The target is a GGDEF domain-containing protein from Priestia.

Target sequence: MSTRQGRTFFVRQAEKMFISLMKRGGVAGIIMFDIDYFKTVNDTYGHEMGDAVLRKISEVVQKNVRPADIIGRYGGEEFIVYLPATALYEAHSLAAQLREAIQNTAVEADGVKIRVTASFGVAALDIQLGNAACTLDEFVRKADQALYTAKRNGRNRVEV

Starting minibinder sequence: STEREIRDLFDEIMEAAERGDDRRAKELMNRLESVVARNPQFIDRAEEILAEKDRKAKSPRGQKAVDDLRKMIDFLRALAAKNQ

Folding the sequences together gives this model.
């Protein structure tokens, strides 16, 4: 994810798969995550370091997802991933994998090396044919609420 | 019965894994997760069935399937405990 792809881009791409999920049934997951203390990174090390962090995190996400997964930026330091055909355990496992990979990755700019962490919210849907379903916005909100809990509970963690 | 469904899913997962049908094994794993998550009273029984499969799994694919199933069941137990 080398270009800014905002909330609208993510929604357009994910909506296509979400409509299919609602029609056919199945499972899907969402991971929403936020870089811990990103404002402090910018304030302490400057925006060039902040940009380097965002680029490195994008690389980590791209390496760990599958071709069918849809990745987006939901804000300046917020990332979102739609995971088709993915139940809660698998979605949680991927988020935990990303958390570890981010924590263990050094970011370097101008001879300065730092590490950052991220906090993750995970949600999943299990849609059976004939059942009432939620909207994509409601699904995203479940992941966002879990992300809020992760930040409240000490950051650098995955919540469901 | 729910217990019979859980046992059948374990059997089918092991069979699919042994023949290398990773897509089918994943589909069955997702279904097993859904059944157990909705019926957490069966977590202990699922662990018993997994132990039986573990004792019988002799191939690398079978062992990997057992390992994956163990991780999923452990996750569901932790989730059920958190929600109480």
């Amino acid at each position: 994810m080398s270009t800014r792809q905002g909330r609208t881009f993510f929604v357009r791409q994910a909506e296509k798969m979400f409509i299919s999920l609602m029609k056919r049934g199945g499972v899907a997951g969402i991971i929403m995550f936020d870089i811990d203390y990103f404002k402090t990174v910018n304030d302490t090390y400057g925006h060039e370091m902040g940009d380097a962090v965002l680029r490195k995190i994008s690389e980590v996400v791209q390496k760990n997802v599958r071709p069918a997964d849809i990745i987006g930026r939901y804000g300046g330091e917020e990332f979102i991933v739609y995971l088709p055909a993915t139940a809660l355990y698998e979605a949680h496992s991927l988020a935990a994998q990303l958390r570890e990979a981010i924590q263990n990755t050094a970011v370097e700019a101008d001879g300065v090396k730092i590490r950052v962490t991220a906090s993750f919210g995970v949600a999943a849907l299990d849609i059976q044919l004939g059942n009432a379903a939620c909207t994509l916005d409601e699904f995203v909100r479940k992941a966002d609420q879990a992300l809020y809990t992760a930040k409240r509970n000490g950051r650098n963690r995955v919540e469901v | 019965s729910t217990e019979r469904e859980i046992r059948d899913l374990f059997d089918e997962i092991m069979e699919a894994a042994e023949r290398g049908d990773d897509r089918r094994a994943k589909e069955l794993m997702n279904r097993l997760e859904s059944v157990v998550a909705r019926n957490p009273q069966f977590i202990d029984r699922a662990e018993e069935i997994l132990a039986e499969k573990d004792r019988k799994a002799k191939s690398p694919r079978g062992q990997k399937a057992v390992d994956d199933l163990r991780k999923m069941i452990d996750f569901l137990r932790a989730l059920a405990a958190k929600n109480q």

All structures and binding effects described here are computed predictions, not measurements.

## Trial 1

How does the starting binder respond to N30K/M72Y?

Predicted binding is much weaker. Originally, Asn30 in the binder's helix 2 rests against target Val27 and Ala87, and Met72 in helix 4 against target Tyr89. The variant has no reliable placement, so either the longer, charged lysine or the bulkier tyrosine could be responsible.

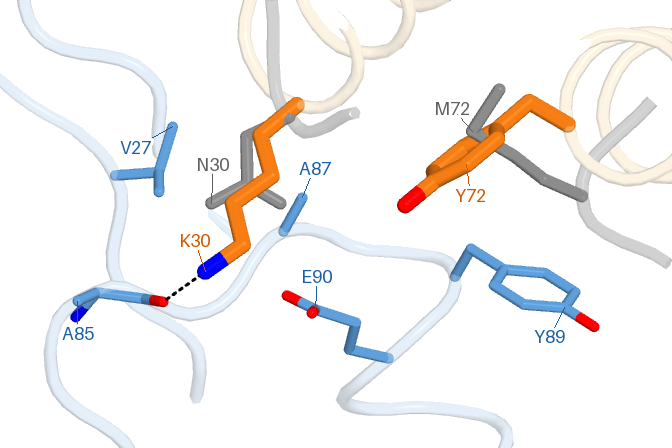
N30K/M72Y near target Val27, Ala87 and Tyr89, with old side chains gray, new ones orange and target residues blue. Only one of the repeated predictions is pictured each time, with dashes for its possible hydrogen bonds; the text follows the consensus of the predictions, so the two can differ.

## Trial 2

What does N30R/S34N do to the current lead, still the starting design?

It is predicted to be deleterious. Binder Arg30 forms a salt bridge with target Glu90 and a hydrogen bond to the Ala85 backbone, but leaves Val27. Binder Ser34's hydrogen bond to target Asp126 gives way to a glancing contact, and binder Lys26 loses its bond to Ala85. The new charge pair apparently cannot offset these changes.

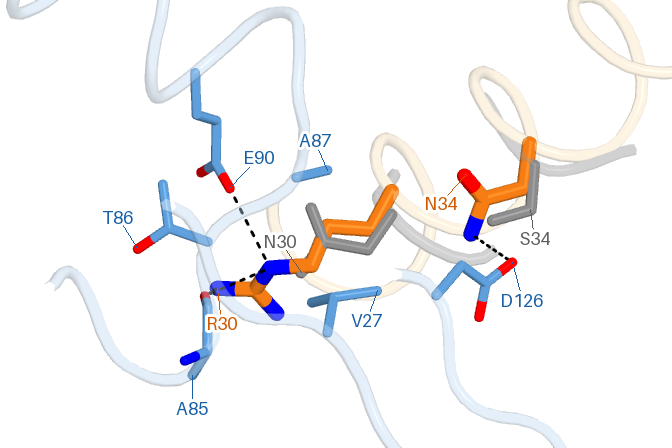
N30R/S34N beside target Ala85, Glu90 and Asp126.

## Trial 3

What follows from S34K/M72Q?

Predicted binding is far weaker. Lysine might seem a natural partner for target Asp126, while glutamine puts a polar amide where binder Met72 meets the ring of target Tyr89. No dependable complex emerges, leaving the two effects unresolved.

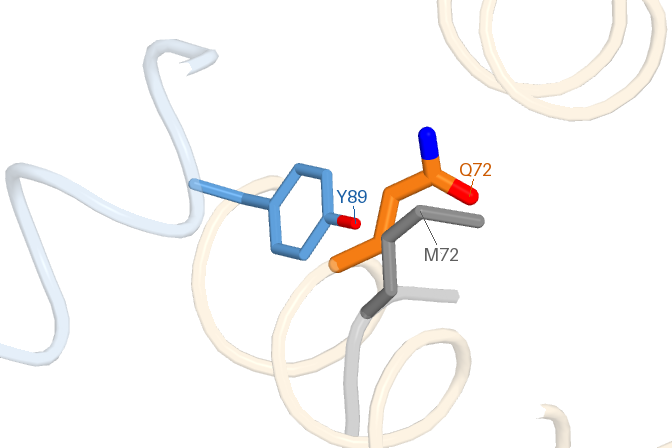
M72Q beside target Tyr89.

## Trial 4

How does K26E/L79P fare?

The pair is predicted to be strongly deleterious, with no trustworthy binding arrangement. Binder Lys26 lies near target Arg66 but pairs with Glu90, so reversing its charge could trade one repulsion for another. Binder Leu79 only grazes target Leu88 and Val160, yet proline could distort helix 4.

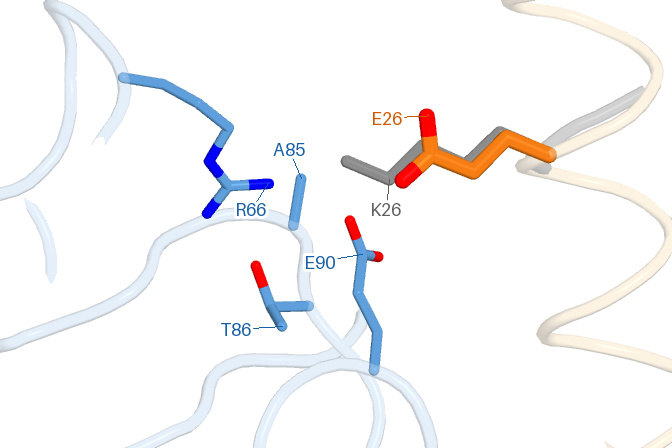
K26E, superimposed on the earlier complex, near target Arg66 and Glu90.

## Trial 5

What is the effect of adding a hydroxyl with F75Y?

Predicted binding is much weaker. Phe75, in the binder's helix 4, nestles against target Leu88, Tyr89 and His92, whereas the variant cannot be placed with confidence. This largely nonpolar patch may offer the hydroxyl neither room nor a partner.

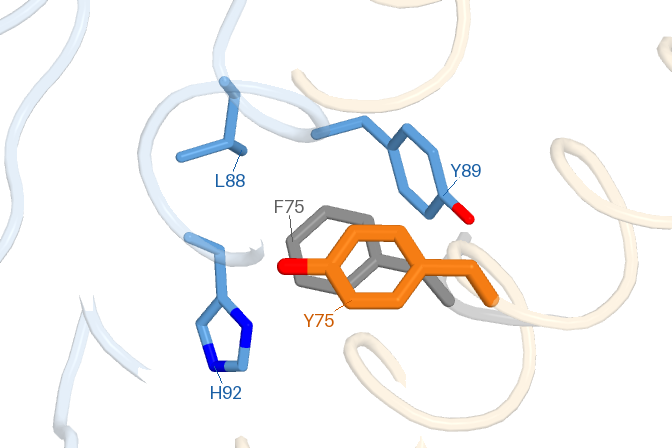
F75Y among target Leu88, Tyr89 and His92.

## Trial 6

What happens with D68N/F75M?

Predicted binding is weaker. Binder Met75 keeps phenylalanine's partners and reaches target Val160, while Asn68 turns a marginal contact with target Tyr89 into a hydrogen bond. Among other shifts, binder Lys82 exchanges its salt bridge with target Glu159 for a bond to the Val160 backbone. Flexible methionine may fit less snugly than a ring, though its effect is not isolated.

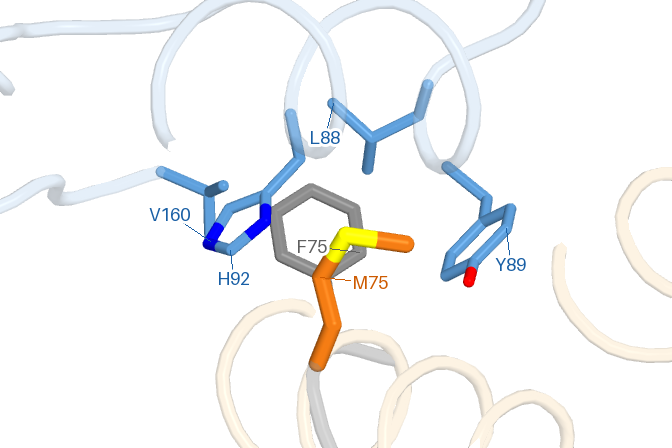
F75M among target Leu88, Tyr89, His92 and Val160, with the old binder superimposed on the new complex.

## Trial 7

Where does K71L/F75R leave the design?

Its predicted binding is far weaker, and its placement uncertain. Both original side chains lie against target Tyr89. Arginine brings charge into the patch that binder Phe75 covers, a plausible cost, although losing Lys71 may also matter.

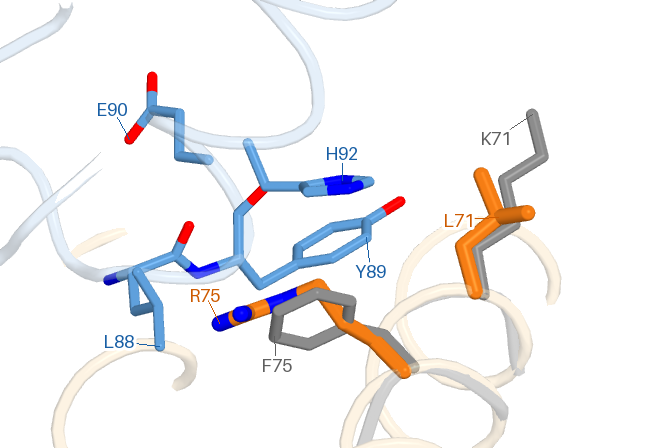
K71L/F75R, superimposed on the earlier complex, near target Leu88, Tyr89 and His92.

## Trial 8

How does a larger side chain, L79F, perform?

It is predicted to be deleterious. Binder Phe79 presses against target Leu88 and Val160, which leucine only brushes. Binder Arg38 gains contact with target Gln128, while Lys26 loses its bond to target Ala85. These contacts do not clearly explain the decline.

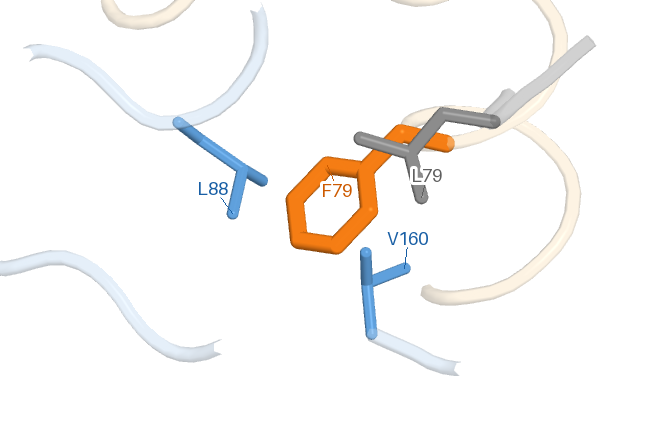
L79F beside target Leu88 and Val160.

## Trial 9

What comes of R38Q/K82R?

The pair is predicted to be neutral and is not kept. Binder Gln38 gives up arginine's salt bridge with target Asp126, while Arg82 preserves the one with target Glu159. The Asp126 bridge seems dispensable, unless Arg82 compensates for it.

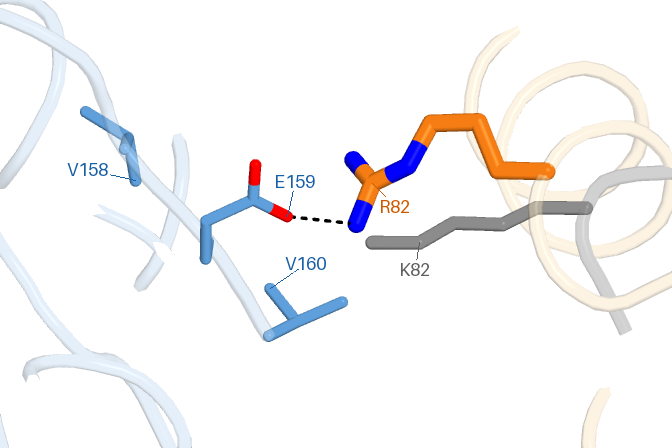
K82R beside target Glu159 and Val160.

## Trial 10

How does K82L affect the current lead?

Predicted binding is much weaker, and no reliable complex forms. Leucine cannot reproduce binder Lys82's salt bridge with target Glu159. Together with the tolerated arginine, this suggests that this part of helix 4 needs a long, positively charged side chain.

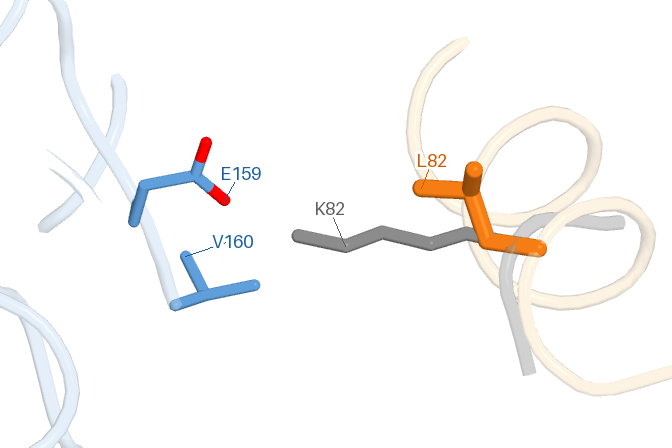
K82L, superimposed on the earlier complex, near target Glu159 and Val160.

## Trial 11

What does E33D/A37Q do in helix 2?

Predicted binding is stronger, making this the current lead. Like glutamate, binder Asp33 hydrogen-bonds to the backbone of target Leu88 and Tyr89, and Gln37 reaches Leu88 where alanine had no lasting contact. Binder Asn30 leaves target Val27 and gains hydrogen bonds to Glu90 and the Ala87 backbone. Binder Lys26 loses both its bond to target Ala85 and its unfavorable proximity to Arg66. The shorter acid may seat the helix better, but neither mutation can be credited alone.

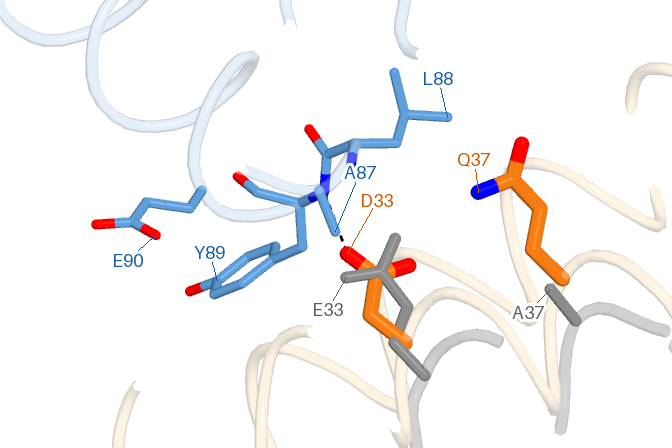
E33D/A37Q beside target Ala87, Leu88 and Tyr89.

## Trial 12

What happens when K71M is added to the E33D/A37Q design?

The mutation is predicted to be strongly deleterious. Binder Met71 leans on target Tyr89, which lysine only skims in the current lead. However, binder Asn30 loses its hold on target Ala87 and Glu90. The closer contact on helix 4 may shift the binder at helix 2's expense.

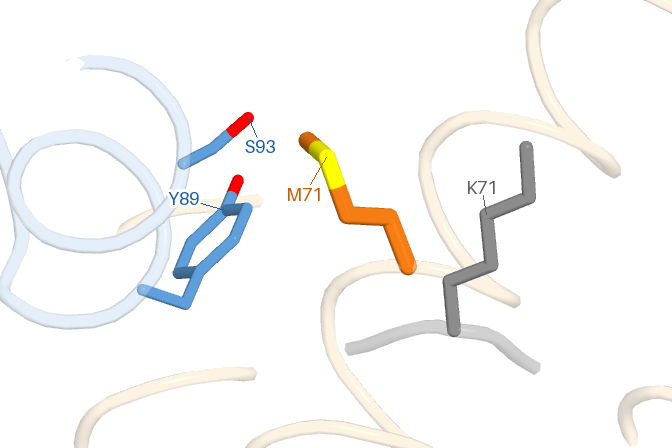
K71M beside target Tyr89 and Ser93.

## Trial 13

How does N30L/L79Q compare with the current lead?

Predicted binding is far weaker. Binder Leu30 touches target Val27 but cannot make asparagine's hydrogen bonds to Ala85, Ala87 and Glu90. Binder Asp33 also loses its bonds to the target backbone, while Gln79 only grazes target Leu88. The dismantled polar network is a likely cause, though Gln79 may contribute.

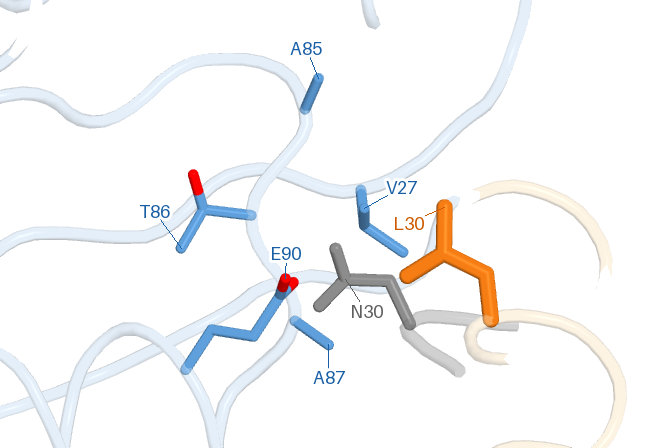
N30L near target Val27, Ala85, Ala87 and Glu90.

## Trial 14

What does a different ring, F75H, bring?

It is predicted to be strongly deleterious, leaving the binder without a dependable position. Histidine is smaller and more polar than phenylalanine. As with tyrosine, an aromatic ring alone seems insufficient against target Leu88, Tyr89 and His92.

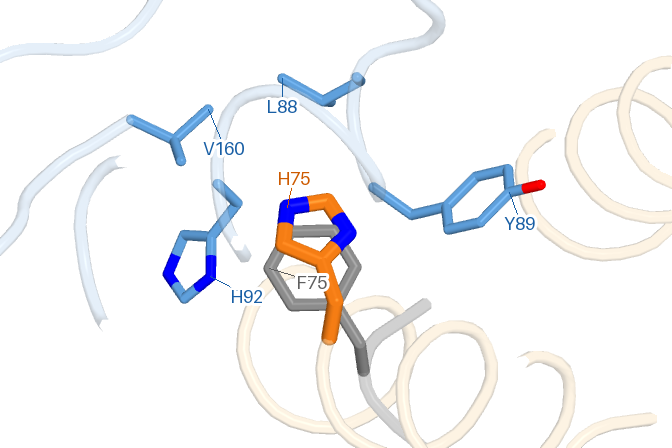
F75H among target Leu88, Tyr89, His92 and Val160.

## Trial 15

How does the current lead respond to S34V?

Predicted binding is stronger, and the mutation is kept. Binder Val34 still rests against target Asp126 but lacks serine's hydrogen bond, and binder Asp33 loses its packing on target Tyr89. The contacts do not explain the gain, though a compact nonpolar group may simply fit this spot better.

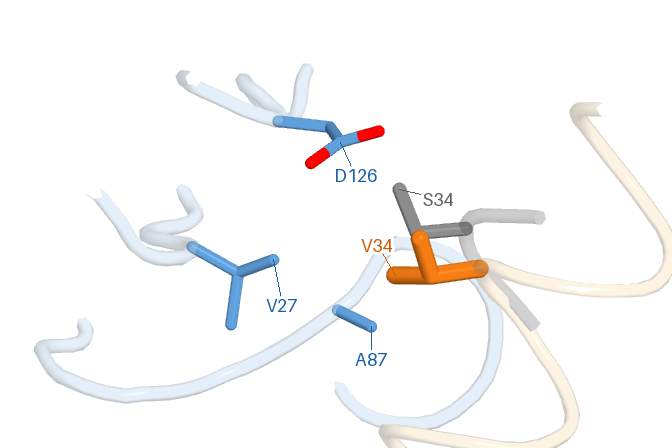
S34V near target Val27, Ala87 and Asp126.

## The resulting design

The best design carries E33D/S34V/A37Q. Its interface is modelled confidently, and its predicted binding is much stronger than that of the starting design.

Final sequence: STEREIRDLFDEIMEAAERGDDRRAKELMNRLDVVVQRNPQFIDRAEEILAEKDRKAKSPRGQKAVDDLRKMIDFLRALAAKNQ

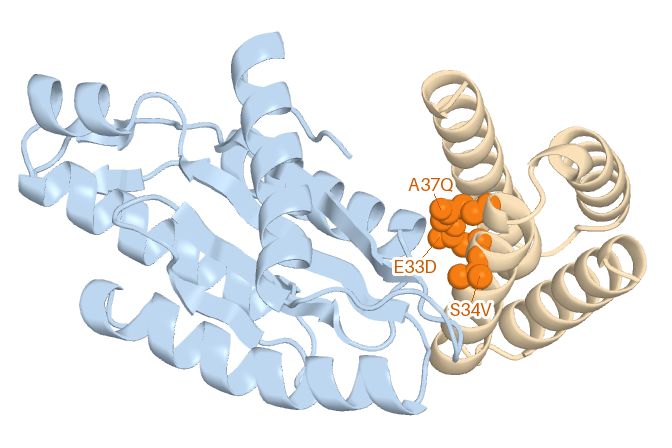
The final complex, with the target pale blue, the binder pale orange and the mutated side chains as orange spheres.

## What this target wants

On the binder's helix 2, the predictions favor short polar side chains that bond to the target backbone: Asn30 to Ala85 and Ala87, and Asp33 to Leu88 and Tyr89. Compact Val34 sits against target Asp126, Gln37 reaches target Leu88, and Lys26 pairs with target Glu90. Binder Arg38's salt bridge appears less important.

On helix 4, they favor nonpolar, aromatic Phe75 against target Leu88, Tyr89, His92 and Val160, flanked by Met72 and Leu79. They also favor lysine at binder position 71 and a long basic residue at 82, although in the final model Lys82 bonds to the target Val160 backbone rather than to Glu159.

They disfavor polar rings at binder position 75, methionine at 71, phenylalanine at 79 and leucine at 82. Every variant replacing Asn30 or Met72 also has weaker predicted binding, though always alongside another mutation. An added contact is no guarantee of improvement, especially when the hydrogen bonds of Asn30 or Asp33 are lost with it.